# Side-chain changes in an antibody Fv designed against Cmr5

The target was Cmr5, a protein associated with the CRISPR type III-B/RAMP module, from TACK group archaea; the sequence used may represent a single domain. The site was a largely helical surface with an adjoining loop.

Target sequence: MEIVKAVLENNYKYFYSQIKSETSYRNIHEILATILDTAEGMNPNDAISFLKKQLPRVYVIIEYQNARGQIYNGLRDLLINVINELLSANASNIKDLIRNARLLIDSLAVIAKEVG

Starting Fv: VH: EVQLLESGGGLVQPGGSLRLSCAASGFTFSDFDMSWVRQAPGKGLEWVSSIDANGGNAYYADSVKGRFTISRDNSKNTLYLQMNSLRAEDTAVYYCARQASLLDFDPSNTPVWGQGTTVTVSS VL: QAVLTQPASLSASPGASASLTCTLRSGFEVPVYYVYWYQQKPGSPPQYLLRYFADSAKQQGSGVPSRFSGSKDASANAGILLISGLQSEDEADYYCMIWHRGRPVFGGGTKLTVL

Binding was never measured, and all structures and outcomes are computed predictions. Heavy- and light-chain residues carry the prefixes H: and L:, and target residues carry none. Numbering is sequential along each chain, not by an antibody scheme. Each candidate was compared with the parent sequence, the best design up to that point.

## H:D31→L

Due to H:D31→L, the predicted interaction was undermined. In CDR-H1, the aspartate had hydrogen-bonded to S92 and lain against N90, which its backbone also bonded. Leucine rested against S92 and N93 without those bonds, suggesting that nonpolar contact was a poor substitute beside this polar loop. The change was discarded.

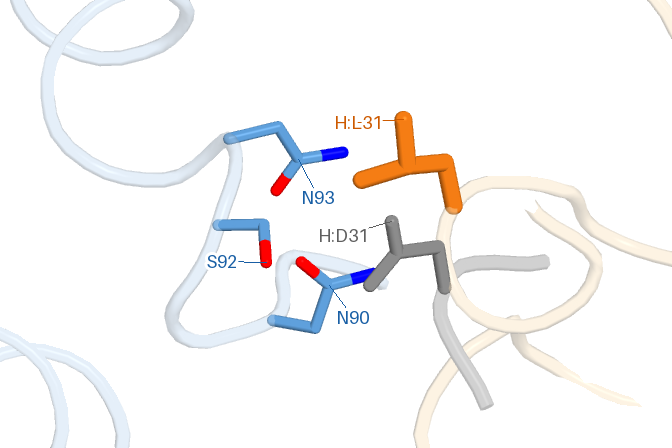
H:D31→L with target N90, S92 and N93, showing the old side chain in gray, the new one in orange and target residues in blue. The close-ups each come from a single predicted structure, whose polar contacts are dashed; some don't hold up in repeat predictions, and the text doesn't count them.

## H:S101→E/L:G27→A

The expected effect of H:S101→E/L:G27→A on affinity was severely detrimental. The CDR-H3 serine had sat against E85, and the CDR-L1 glycine had grazed N73. The variant could not be placed reliably on the target, so its contacts were unknown. Repulsion between the new glutamate and E85 was plausible, but this candidate did not separate the changes. Neither was kept.

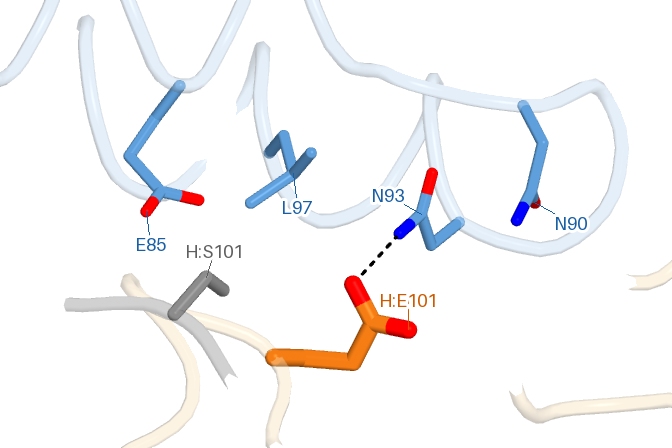
H:S101→E with target E85, N90, N93 and L97.

## H:F105→N/L:S56→R

Were H:F105→N/L:S56→R adopted, the target was predicted to be held far more weakly. The CDR-H3 phenylalanine had contacted E2 and N100, while the CDR-L2 serine had hydrogen-bonded to N10 and the backbone of E2 and A6. No dependable binding arrangement emerged for the variant. Loss of nonpolar surface, crowding by the long arginine, or both could have been responsible. The parent sequence stood.

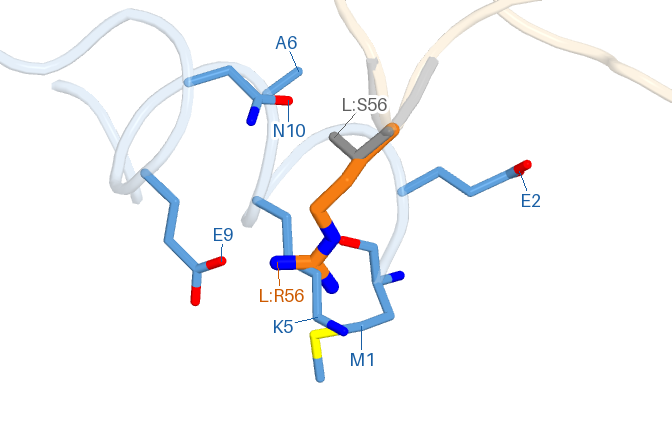
L:S56→R, with the variant superposed on the parent sequence's pose, beside target M1, E2, K5, A6, E9 and N10.

## L:P104→L

The L:P104→L variant's modelled grip on the target was tighter than before. Neither residue at this CDR-L3 position made lasting contact with the target. Elsewhere, H:D52 settled against S88, L:W99 met N84, and H:N54 hydrogen-bonded to the A89 backbone, while packing was lost between H:D31 and N90 and between H:L102 and E85. The benefit appeared indirect, perhaps because removing proline's backbone constraint let the loops resettle. The change was carried forward.

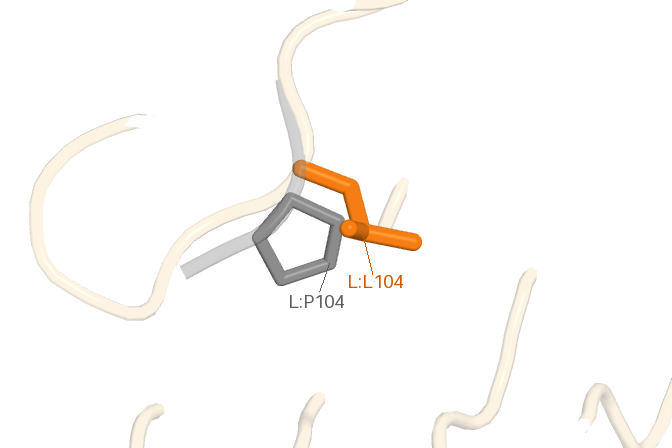
L:P104→L, with no target residue near enough to be drawn.

## L:F53→M

When L:F53→M was introduced, predicted binding stayed about steady. The CDR-L2 ring had lain against I3 and A6, whereas methionine only brushed I3 and N11, and L:W99 lost its contact with N84. Aromatic packing here therefore seemed dispensable. The parent sequence kept its phenylalanine.

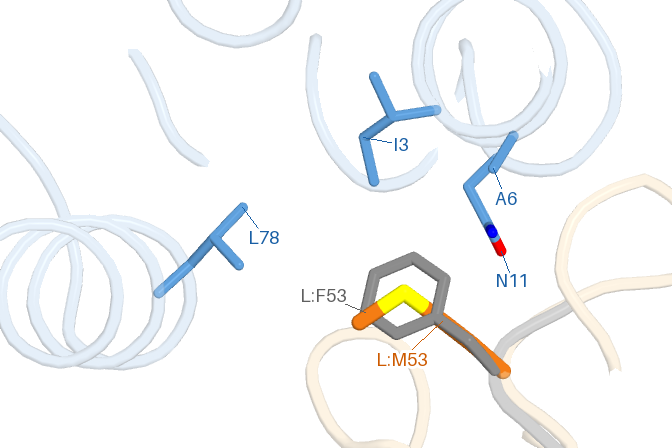
L:F53→M with target I3, A6, N11 and L78.

## L:H100→D

Due to L:H100→D, the computed interaction was reinforced. The CDR-L3 histidine had made only glancing contact with D77 and N81, but aspartate, a compact hydrogen-bond acceptor, bonded to N81. In addition, H:N54 bonded to the S88 backbone and packed against A89, and L:E29 bonded to Q18. These gains apparently outweighed the loss of a salt bridge between L:R101 and E63. The aspartate joined the parent sequence.

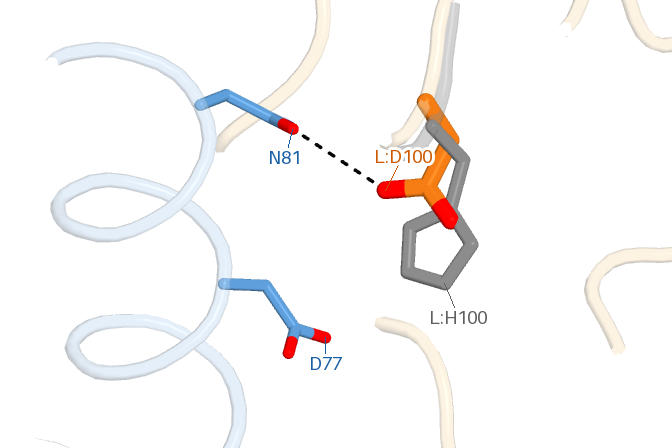
L:H100→D with target D77 and N81.

## L:F28→L/L:S56→G

The predicted effect of L:F28→L/L:S56→G on affinity was strongly detrimental. In CDR-L1, leucine skimmed D77 just as phenylalanine had. In CDR-L2, glycine kept a backbone bond to N10 and added one to the E2 backbone, but lacked serine's packing against K5 and side-chain bonds to N10 and the A6 backbone. The bond from L:D100 to N81 also disappeared. The missing hydroxyl offered a possible explanation, although neither change was tested alone. Both were dropped.

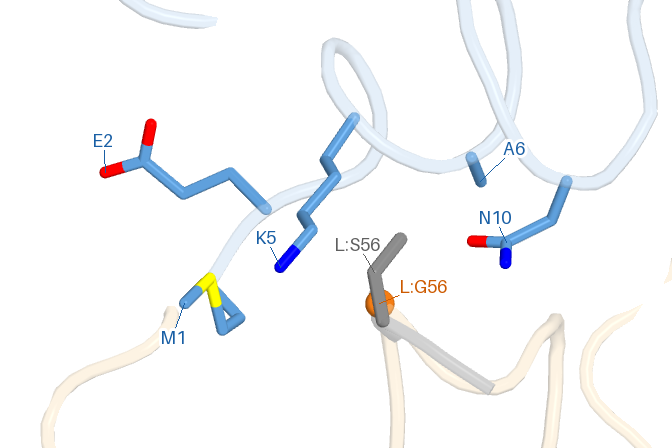
L:S56→G with target M1, E2, K5, A6 and N10.

## L:S56→T/L:W99→Q

With L:S56→T/L:W99→Q in place, the target was expected to be held more tightly. Threonine, which retains a hydroxyl, preserved the K5 contact and the side-chain bonds to N10 and the A6 backbone, though the backbone bond to N10 was lost. In CDR-L3, tryptophan had pressed against N81, which glutamine scarcely reached. Meanwhile, L:Y33 gained a hydrogen bond to D77, and L:A57 came against I3. The benefit could not be assigned to either change, and both were carried forward.

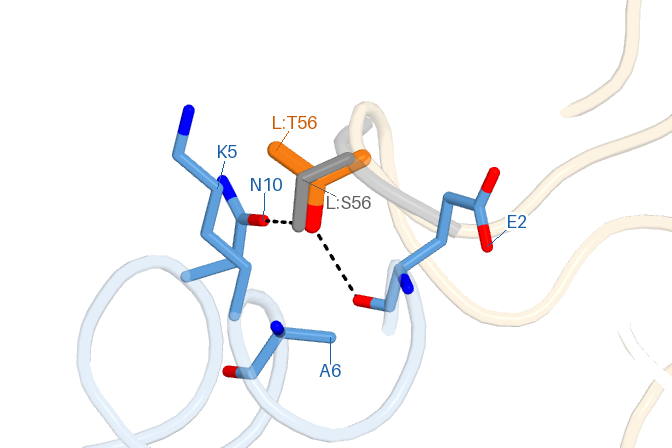
L:S56→T with target E2, K5, A6 and N10.

## H:L103→T

The H:L103→T variant's predicted grip was far looser than before. The CDR-H3 leucine had nestled among V82, E85, N100 and A101, with its backbone bonded to E85 and N100. Threonine added a side-chain bond to E85 but engaged only that residue. H:A53 and H:N54 also lost bonds to the S88 backbone, although H:D31 gained one to N90. A short polar side chain probably could not fill this partly nonpolar patch. Leucine was retained.

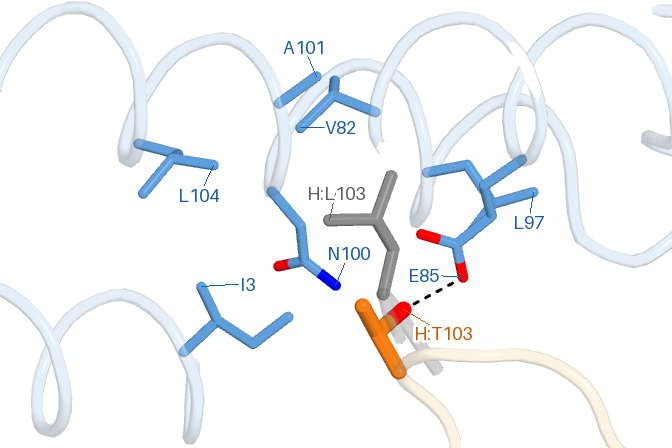
H:L103→T with target I3, V82, E85, L97, N100, A101 and L104.

## H:S30→G/L:R101→E

When H:S30→G/L:R101→E was introduced, modelled binding loosened. Glycine preserved the CDR-H1 serine's backbone bond to N90. In CDR-L3, glutamate kept arginine's I80 contact and backbone bond to N81, but put a like charge beside D77 where there had been a salt bridge. L:E29 lost its Q18 bond and G74 contact and L:D100 its N81 bond, while the H:D31 backbone gained a bond to N93. The charge reversal was the likelier cause, despite removing a positive charge near R76, but it was not isolated. Neither change was adopted.

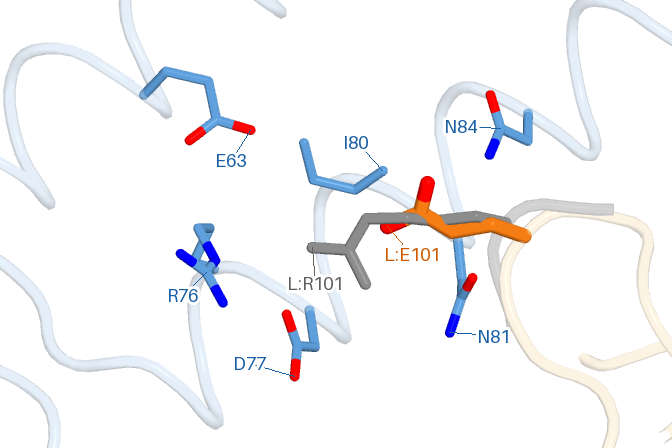
L:R101→E with target E63, R76, D77, I80, N81 and N84.

## H:D33→Q

Under H:D33→Q, the predicted interaction was essentially undisturbed. This CDR-H1 position exchanged a hydrogen bond to S88 for packing against it, and the H:A53 backbone gained a bond to S88. H:S101 no longer packed against E85, nor H:L103 against N100, and L:Y33 lost its D77 bond. These losses were apparently minor or offset. The parent sequence was unchanged.

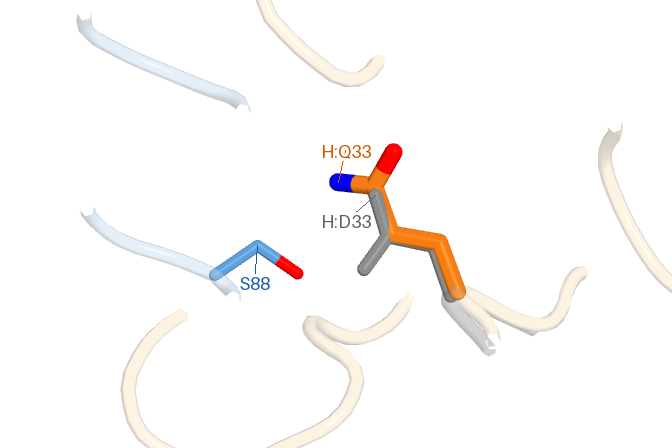
H:D33→Q with target S88.

## H:S30→L

No appreciable effect on affinity was expected from H:S30→L. Leucine kept serine's backbone bond to N90 and also leaned against that residue, while L:Y34 gained a hydrogen bond to E2. The backbone bond had now persisted with serine, glycine and leucine, suggesting that the side chain mattered little. The change was not carried forward.

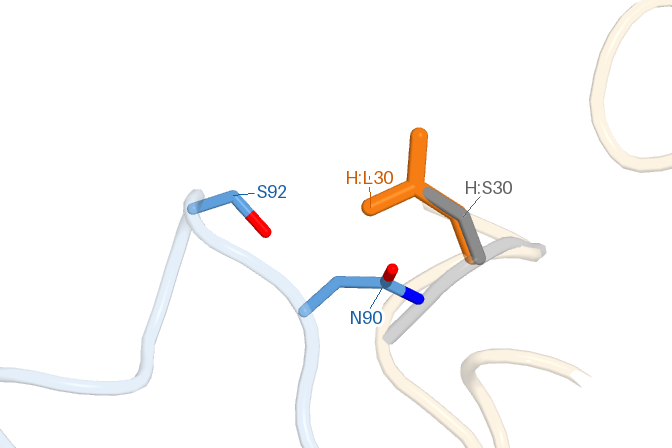
H:S30→L with target N90 and S92.

## H:F105→L

Were H:F105→L adopted, the target was predicted to be held about equally tightly. Phenylalanine had covered M1, I3 and N100, whereas leucine reached only N100, and L:A57 lost contact with I3. An aromatic ring thus seemed unnecessary, at least when its replacement was hydrophobic. Phenylalanine remained in the parent sequence.

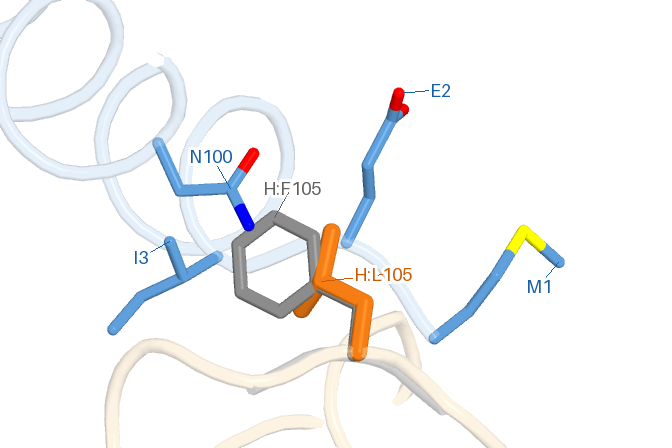
H:F105→L with target M1, E2, I3 and N100.

## L:G27→A

The L:G27→A variant's computed grip was scarcely tighter or looser than before. Glycine's backbone bond to N73 gave way to a marginal contact, and L:Y33 lost its bond to D77, so neither bond seemed essential. This tolerance pointed to H:S101→E as the damaging member of the earlier pair, although the parent sequence had since changed. Alanine was not adopted.

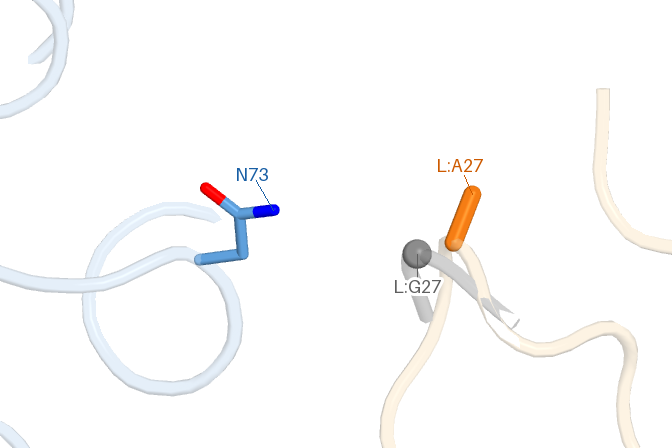
L:G27→A with target N73.

## L:S56→T/L:W99→Q/L:H100→D/L:P104→L

The best design combined these light-chain changes. It was predicted to bind far better than the starting Fv, with a confidently modelled interface.

Final Fv: VH: EVQLLESGGGLVQPGGSLRLSCAASGFTFSDFDMSWVRQAPGKGLEWVSSIDANGGNAYYADSVKGRFTISRDNSKNTLYLQMNSLRAEDTAVYYCARQASLLDFDPSNTPVWGQGTTVTVSS VL: QAVLTQPASLSASPGASASLTCTLRSGFEVPVYYVYWYQQKPGSPPQYLLRYFADTAKQQGSGVPSRFSGSKDASANAGILLISGLQSEDEADYYCMIQDRGRLVFGGGTKLTVL

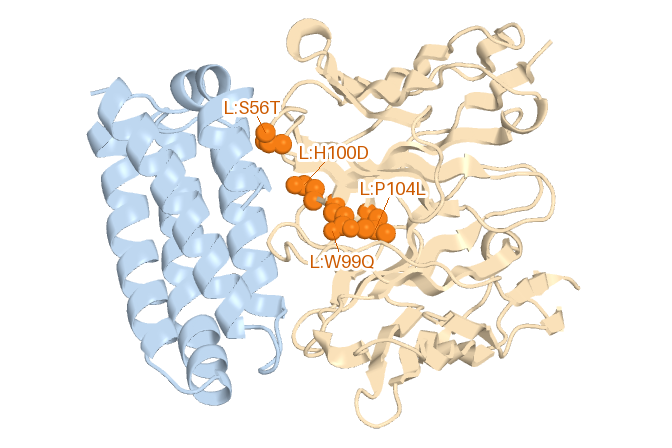
The whole final complex, with the target in pale blue, the binder in pale orange and the side chains that differ from the start as orange spheres.

In this model, CDR-H1 and CDR-H2 formed hydrogen bonds around S88 and N90, CDR-H3 engaged E85 and N100, and L:V32, which was never varied, lay against Y14, F15, G74 and L78. The predictions favored a hydrophobic side chain of leucine's reach at H:103, hydrogen-bonding aspartates at H:31 and L:100, and leucine over proline at L:104. Less certainly, because the evidence came from paired changes, they favored small hydroxyl-bearing residues at L:56 and H:101 and a positive charge at L:101, facing D77. H:30, H:33, H:105, L:27 and L:53 each tolerated a substitution without gain. The predictions argued against trading the packing at H:103 for a polar contact and, more tentatively, against glycine or arginine at L:56 and glutamate at H:101 or L:101, beside the target's acidic E85 and D77.